Client: The target is a toxin, or possibly one domain of it. What is the site like?

Consultant: It spans helices, strands and a short stretch of loop. All structures and outcomes here are computed, with each replacement's effect inferred from a predicted interface rather than measured.

Client: The target sequence is: MSEKFYILSEAADQDLEDIFNFTLDKFGFDQAERYLLEIDLVFQNLIVHLELGKRRNEIKENLYSFTKDNHVIFYRVLDNHIRIVRILHGSRDIPNYF

The starting nanobody, numbered sequentially rather than by an antibody scheme, is: QVQLVESGGALVQPGGSLRLSCAASGFTSSIKDMRWYRQAPGKEREWVAAISLKIGLATYEDSVKGRFTISRDDARNTVYLQMNSLKPEDTAVYYCAAATLSISIIGGPEKLMDHWGQGTQVTVSS

Backbone model:
């Protein structure tokens, strides 16, 4: 089977937990669970279709982004995997997080 | 150092149920993800289920969805696999594995798992 995969940076792991807790508090467990599984499916699609993301070299070298609903997923592309760097709300203050 | 010990494997009739346990000990604070894999005779080891220890989200391989449930007991550093409606195709050695990296919650290469248990045999037969 495919050896392609993703990993989460420590910051992205915390971002995902924060998204879960916010969604849980506002919309309940079922919605929070569904949203995180949808985000995981986006990650899976990104490792299969590397061309889906936008190049963000204006922020950092080898940085890509992909928008899912109200969140922007930032990642780096490596030999056989992607590394999810941050998952930020669609705020215009993006440089403050890099 | 992390150690994983599986238990609960048994012989059971088709349609039966079993609950597997995986107890983690040692430097368990480093563990981010725990999973169940299985290996049937003559086959490659395959992913069965995963649980994020930080959030508690669970994911499953398609052939076991609706029949198997992964869960955790944080106080005991233990992850469980409840297996219902067992079929002969579920016969395998079941392995618990743990990763110190946050990885895909749906599937993923076993090479990312840092620690493995010894396995527990599940046999589903008339």
């Amino acid at each position: 089977m495919s050896e392609k995969f993703y990993i989460l940076s420590e910051a992205a792991d915390q971002d995902l937990e924060d998204i879960f807790n916010f969604t849980l508090d506002k919309f309940g467990f079922d919605q929070a669970e569904r949203y995180l599984l949808e985000i995981d499916l986006v990650f899976q699609n990104l490792i299969v279709h590397l061309e889906l993301g936008k190049r963000r070299n204006e922020i950092k070298e080898n940085l890509y982004s992909f928008t899912k609903d109200n969140h922007v997923i930032f990642y780096r592309v490596l030999d056989n995997h992607i590394r999810i760097v941050r998952i930020l709300h669609g705020s215009r203050d993006i440089p403050n997080y890099f | 150092q992390v150690q994983l010990v599986e238990s609960g494997g048994a012989l059971v009739q088709p349609g039966g149920s079993l609950r597997l346990s995986c107890a983690a000990s040692g430097f368990t604070s480093s563990i981010k993800d725990m999973r169940w894999y299985r290996q049937a005779p003559g086959k490659e080891r395959e992913w069965v289920a995963a649980i994020s220890l930080k959030i508690g989200l669970a994911t499953y391989e398609d052939s076991v969805k609706g029949r198997f449930t992964i869960s955790r007991d944080d106080a005991r550093n233990t992850v469980y696999l409840q297996m219902n409606s067992l079929k002969p195709e579920d016969t395998a050695v079941y392995y618990c594995a743990a990763a110190t990296l946050s990885i895909s919650i749906i599937g993923g290469p076993e090479k990312l798992m840092d620690h493995w248990g010894q396995g527990t045999q599940v046999t589903v037969s008339s």

Call the best design so far the reference. Do I to K at position 105 and I to N at position 106, in the binder's CDR3, leave it binding better or worse?

Consultant: Neither; predicted binding looks about equal, so the reference stays. Binder K105 still rests against target D40 but loses the backbone hydrogen bonds to Y6 and D40. N106 trades contact with D40 for a hydrogen bond to target Q44, and binder K32 gains a salt bridge to target E10. Gains and losses may cancel.

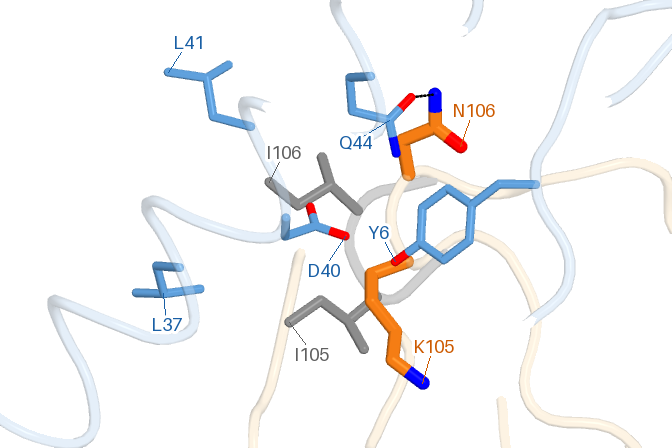
I to K at position 105 and I to N at position 106, with old side chains gray, new ones orange, and target residues, including Y6, D40 and Q44, blue. In every panel, a dashed line is a polar contact in that particular model; some don't hold up in repeat predictions, and the text doesn't count them.

Client: Would I to L at position 105 with P to F at position 109 strengthen the grip?

Consultant: Yes, predicted binding strengthens, and this variant becomes the reference. L105 keeps the backbone hydrogen bond to target Y6 but lets go of D40. F109 lies against target F5, where proline touched both E3 and F5. Pairing two aromatic rings may help, but neither replacement can be credited alone.

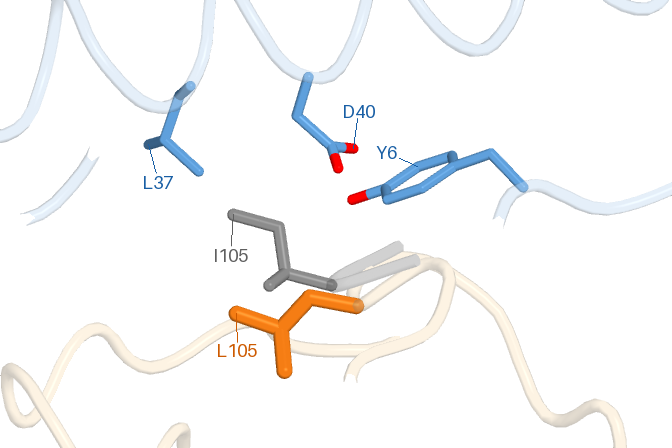
I to L at position 105, beside target Y6, L37 and D40.

Client: If the reference acquires K to L at position 54 and I to W at position 103, which way does binding move?

Consultant: Sharply downward, by prediction. The variant has no reliably placed complex, so its contacts are unknown. Leucine cannot reproduce K54's salt bridge to target E17 or hydrogen bond to Q14, and tryptophan may be too bulky where I103 grazes target Y6 and I7.

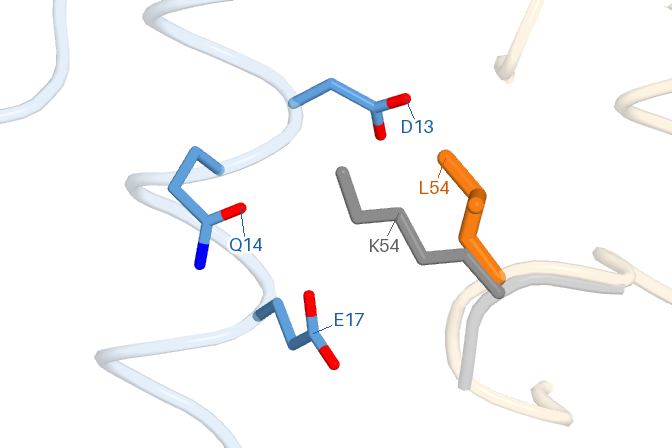
K to L at position 54, overlaid on the reference pose near target D13, Q14 and E17.

Client: Is binding better or worse with S to W at position 102?

Consultant: Far worse, as predicted, with no dependable binding arrangement. S102 pairs backbone to backbone with target L8 and hydrogen-bonds to D13. A large indole probably cannot fit where the chains run so close.

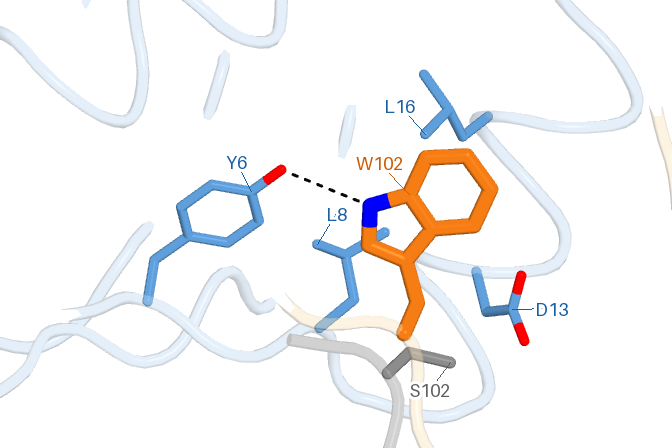
S to W at position 102, among target Y6, L8, D13 and L16.

Client: Would L to R at position 101 plus S to V at position 104 tighten the hold?

Consultant: No, the predicted hold weakens greatly, and the binder's placement becomes uncertain. L101 only brushes target I7, whereas S104 hydrogen-bonds to the backbone of target Y6 through both its backbone and its side chain. Valine lacks that hydroxyl, though the arginine could also be responsible.

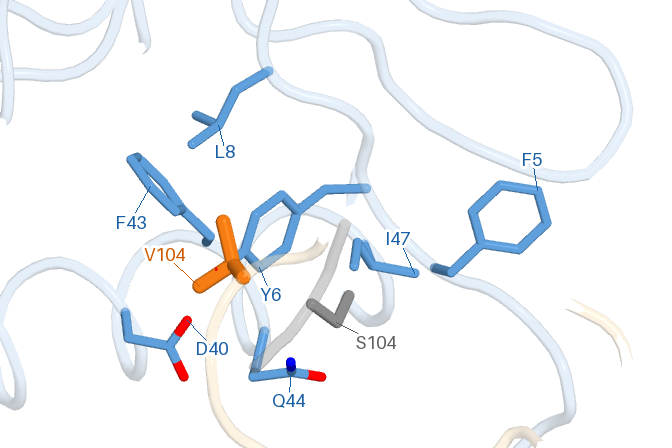
S to V at position 104, overlaid on the reference pose near target F5, Y6, D40 and Q44.

Client: Suppose we take K to W at position 54, in CDR2. Where does binding go?

Consultant: Downward is the prediction. Tryptophan spreads across target L16, E17, F20 and L36, but gives up lysine's salt bridge to E17 and hydrogen bond to Q14. Broader packing apparently does not repay those polar losses.

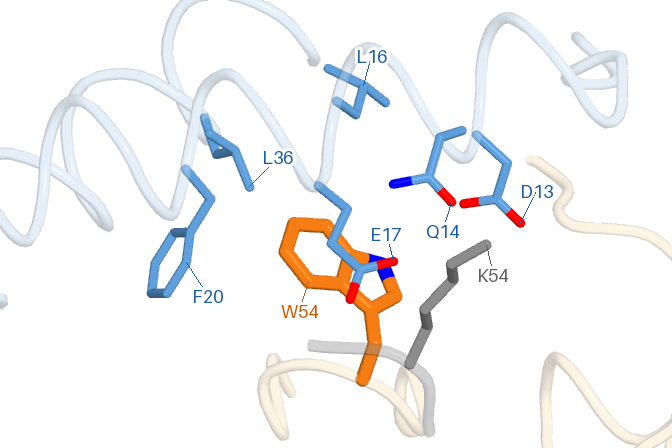
K to W at position 54, with target Q14, L16, E17, F20 and L36.

Client: Tell me whether L to Q at position 101 binds better or worse than the reference.

Consultant: Better, by prediction, and it is carried forward. Glutamine settles against target I7, which leucine hardly reached. Its polar tip may also suit a partly exposed position better.

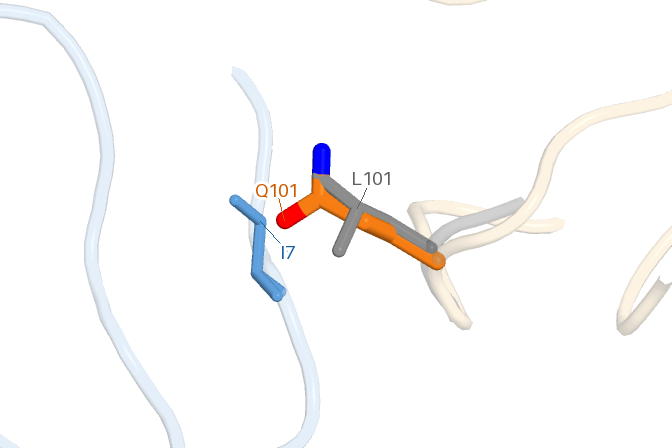
L to Q at position 101, next to target I7.

Client: Would T to I at position 59 strengthen binding?

Consultant: No, it is expected to weaken binding greatly. Isoleucine sits against target L37, which threonine only skims, so the contacts do not explain the loss.

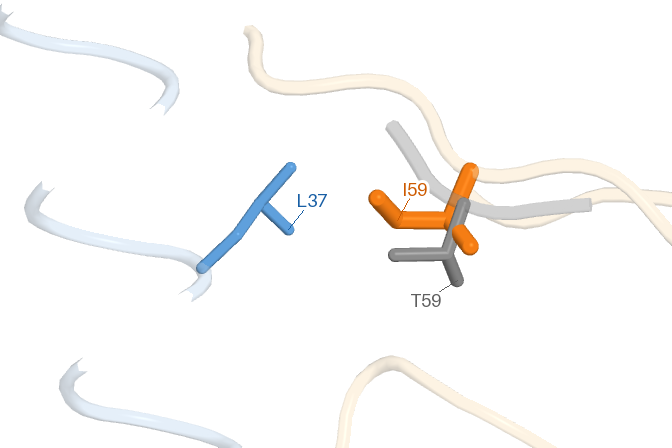
T to I at position 59, next to target L37.

Client: Which direction would binding take with S to R at position 102?

Consultant: Downward, in the prediction. Arginine keeps the backbone pairing with target L8 and turns the hydrogen bond to D13 into a salt bridge. Binder K54 also gains a bridge to D13 but loses its packing against D13 and Q14. Crowding may outweigh the favorable charge.

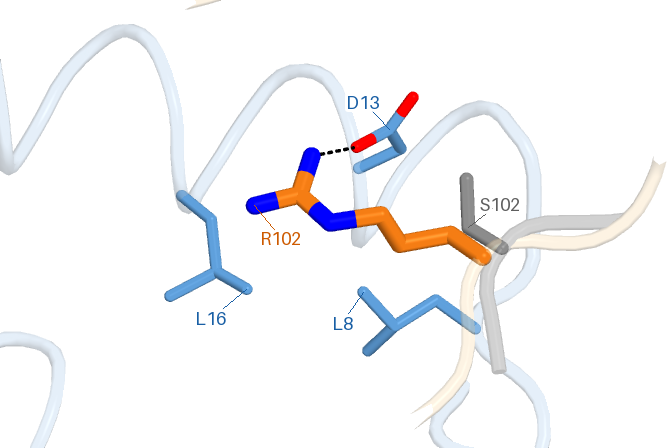
S to R at position 102, with target L8, D13 and L16.

Client: Does L to R at position 57 leave binding better or worse?

Consultant: Far worse, as modelled. Leucine covers target E33, L36 and L37; arginine shifts to L37 and D40 without forming a salt bridge, and binder I55 loses target F20. A charged group seems to disturb this largely hydrophobic helical patch.

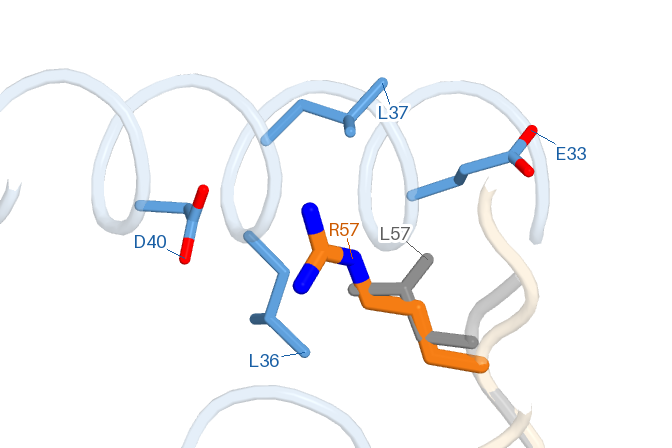
L to R at position 57, facing target E33, L36, L37 and D40.

Client: Would I to L at position 103 improve the grip?

Consultant: No, the computed grip is much weaker. Both side chains make only glancing contact with target Y6 and I7, but neighboring S104 loses its backbone-to-backbone bond with Y6. Isoleucine, branched close to the backbone, favors extended conformations and may hold this stretch of CDR3 in shape.

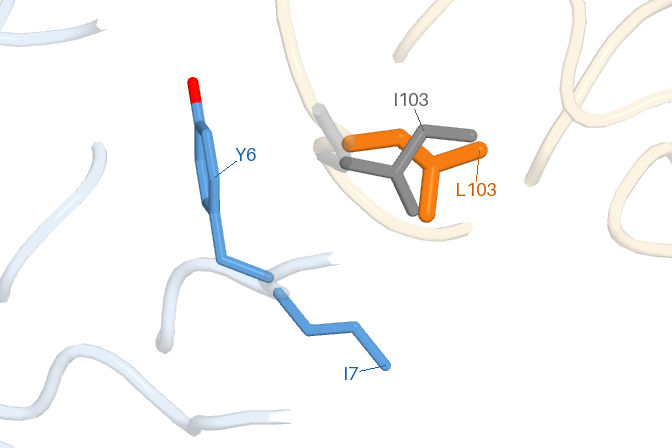
I to L at position 103, alongside target Y6 and I7.

Client: If the reference takes S to W at position 104, how does binding shift?

Consultant: Steeply downward, by prediction. Tryptophan retains a backbone hydrogen bond to target Y6, reaches L8, L16 and L36, and hydrogen-bonds to D13. However, serine's side-chain bond to Y6 disappears, and binder I55 loses target L36. The ring may intrude on space that CDR2 uses.

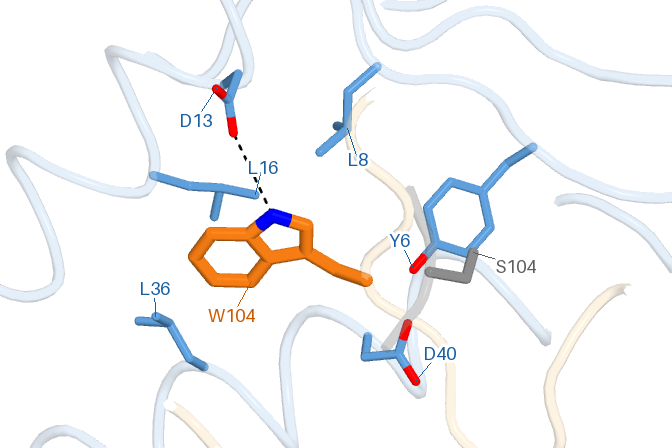
S to W at position 104, with the old binder overlaid on the new pose near target Y6, L8, D13, L16 and L36.

Client: And S to N at position 104: better or worse?

Consultant: Far better in predicted binding, making this variant the reference. Asparagine gives up the backbone-to-backbone bond with target Y6, but its side chain still bonds to Y6's backbone, and it touches F5 as well as Y6. Binder K32 also gains a salt bridge to target D13. A compact amide may offer extra reach while preserving the polar contact.

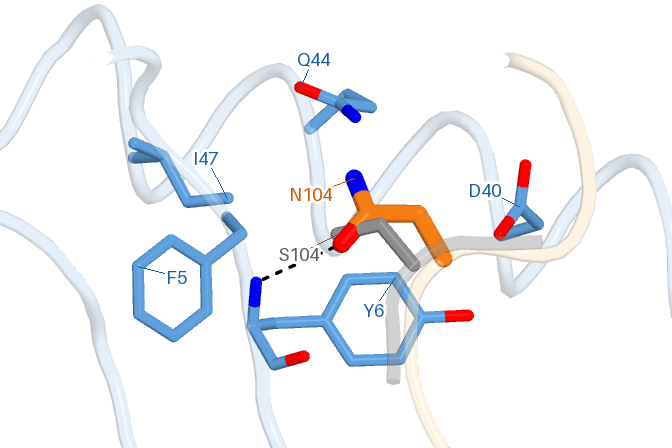
S to N at position 104, among target F5, Y6, D40, Q44 and I47.

Client: Would S to Y at position 102 make the binder hold more firmly?

Consultant: No, the expected hold is much weaker. Backbone pairing with target L8 survives, but the hydrogen bond to D13 gives way to simple packing. Despite some gains elsewhere, binder K32 loses its salt bridges to target E10 and D13. As with tryptophan and arginine, size is a plausible cause.

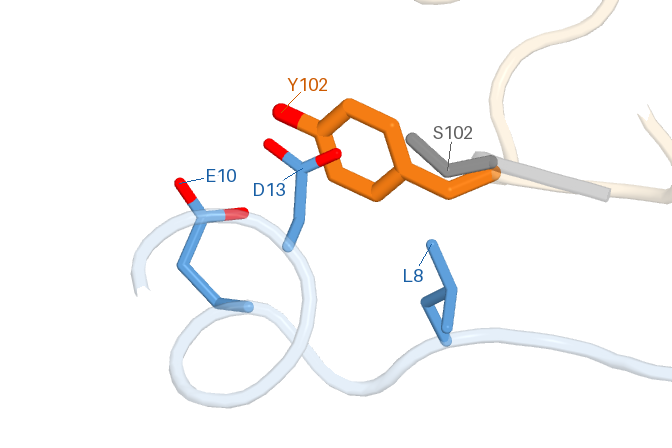
S to Y at position 102, with target L8, E10 and D13.

Client: Where would binding head with I to W at position 103 and L to A at position 105?

Consultant: Far downward, as computed, with no trustworthy pose to inspect. In the reference, I103 skirts target Y6 and I7, while L105 now leans on D40 and makes a backbone hydrogen bond to it. Tryptophan may distort the loop and alanine may remove packing; their effects cannot be separated.

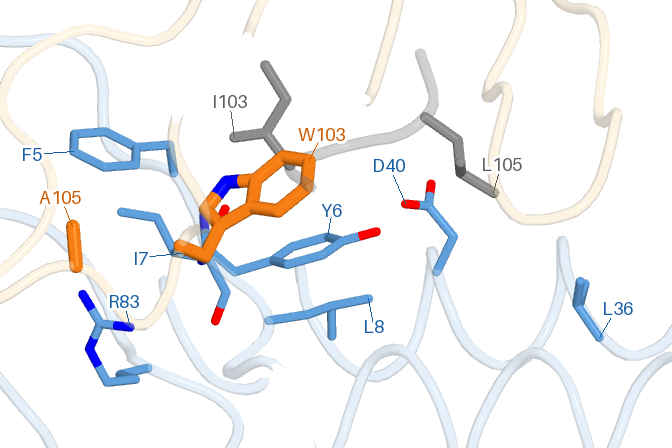
I to W at position 103 and L to A at position 105, overlaid on the reference pose near target Y6, I7 and D40.

Client: Does L to I at position 57 bind better or worse?

Consultant: Neither; modelled binding is about level, and the reference stays. Isoleucine keeps target E33 and L36 and adds F20, while binder K54 gains a salt bridge to target D13. This patch seems to accept either aliphatic shape.

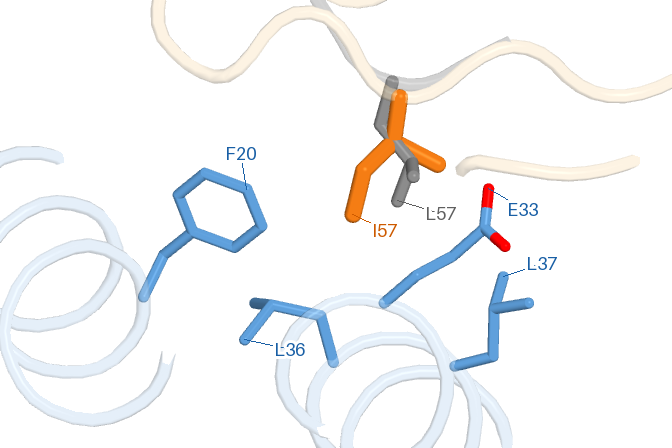
L to I at position 57, facing target F20, E33, L36 and L37.

Client: Which design is best overall?

Consultant: The one combining L to Q at position 101, S to N at position 104, I to L at position 105 and P to F at position 109. It is predicted to bind far better than the start, with a confidently modelled interface.

Its sequence is: QVQLVESGGALVQPGGSLRLSCAASGFTSSIKDMRWYRQAPGKEREWVAAISLKIGLATYEDSVKGRFTISRDDARNTVYLQMNSLKPEDTAVYYCAAATQSINLIGGFEKLMDHWGQGTQVTVSS

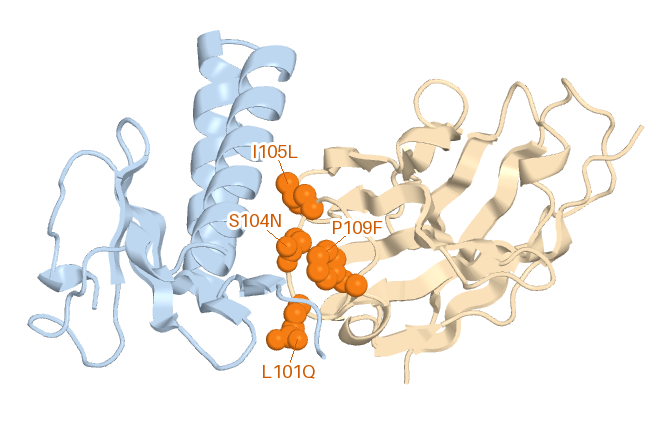
The whole final complex, with the target pale blue, the binder pale orange, and side chains that differ from the start as orange spheres.

Client: So what does this target want from a binder?

Consultant: The predictions favor a CDR3 running along the target strand from F5 to L8. That means a small serine at 102 against target L8 and D13, isoleucine at 103, probably for shape, and a compact amide at 104 bonding to Y6's backbone. Glutamine at 101 meets target I7, while binder F109 and L112 cover F5 and L105 meets D40. Leucine at 105 and phenylalanine at 109 are supported only as a pair.

On the helices, they favor binder lysines at 32 and 54 facing the target's acidic E10, D13 and E17, and aliphatic side chains at 55 and 57 over its F20 and L36.

They disfavor bulk at binder position 102, tryptophan at 54 or 104, arginine at 57, leucine at 103 and isoleucine at 59. Extra contacts alone are a poor guide, since several variants gain them and are still predicted to bind worse.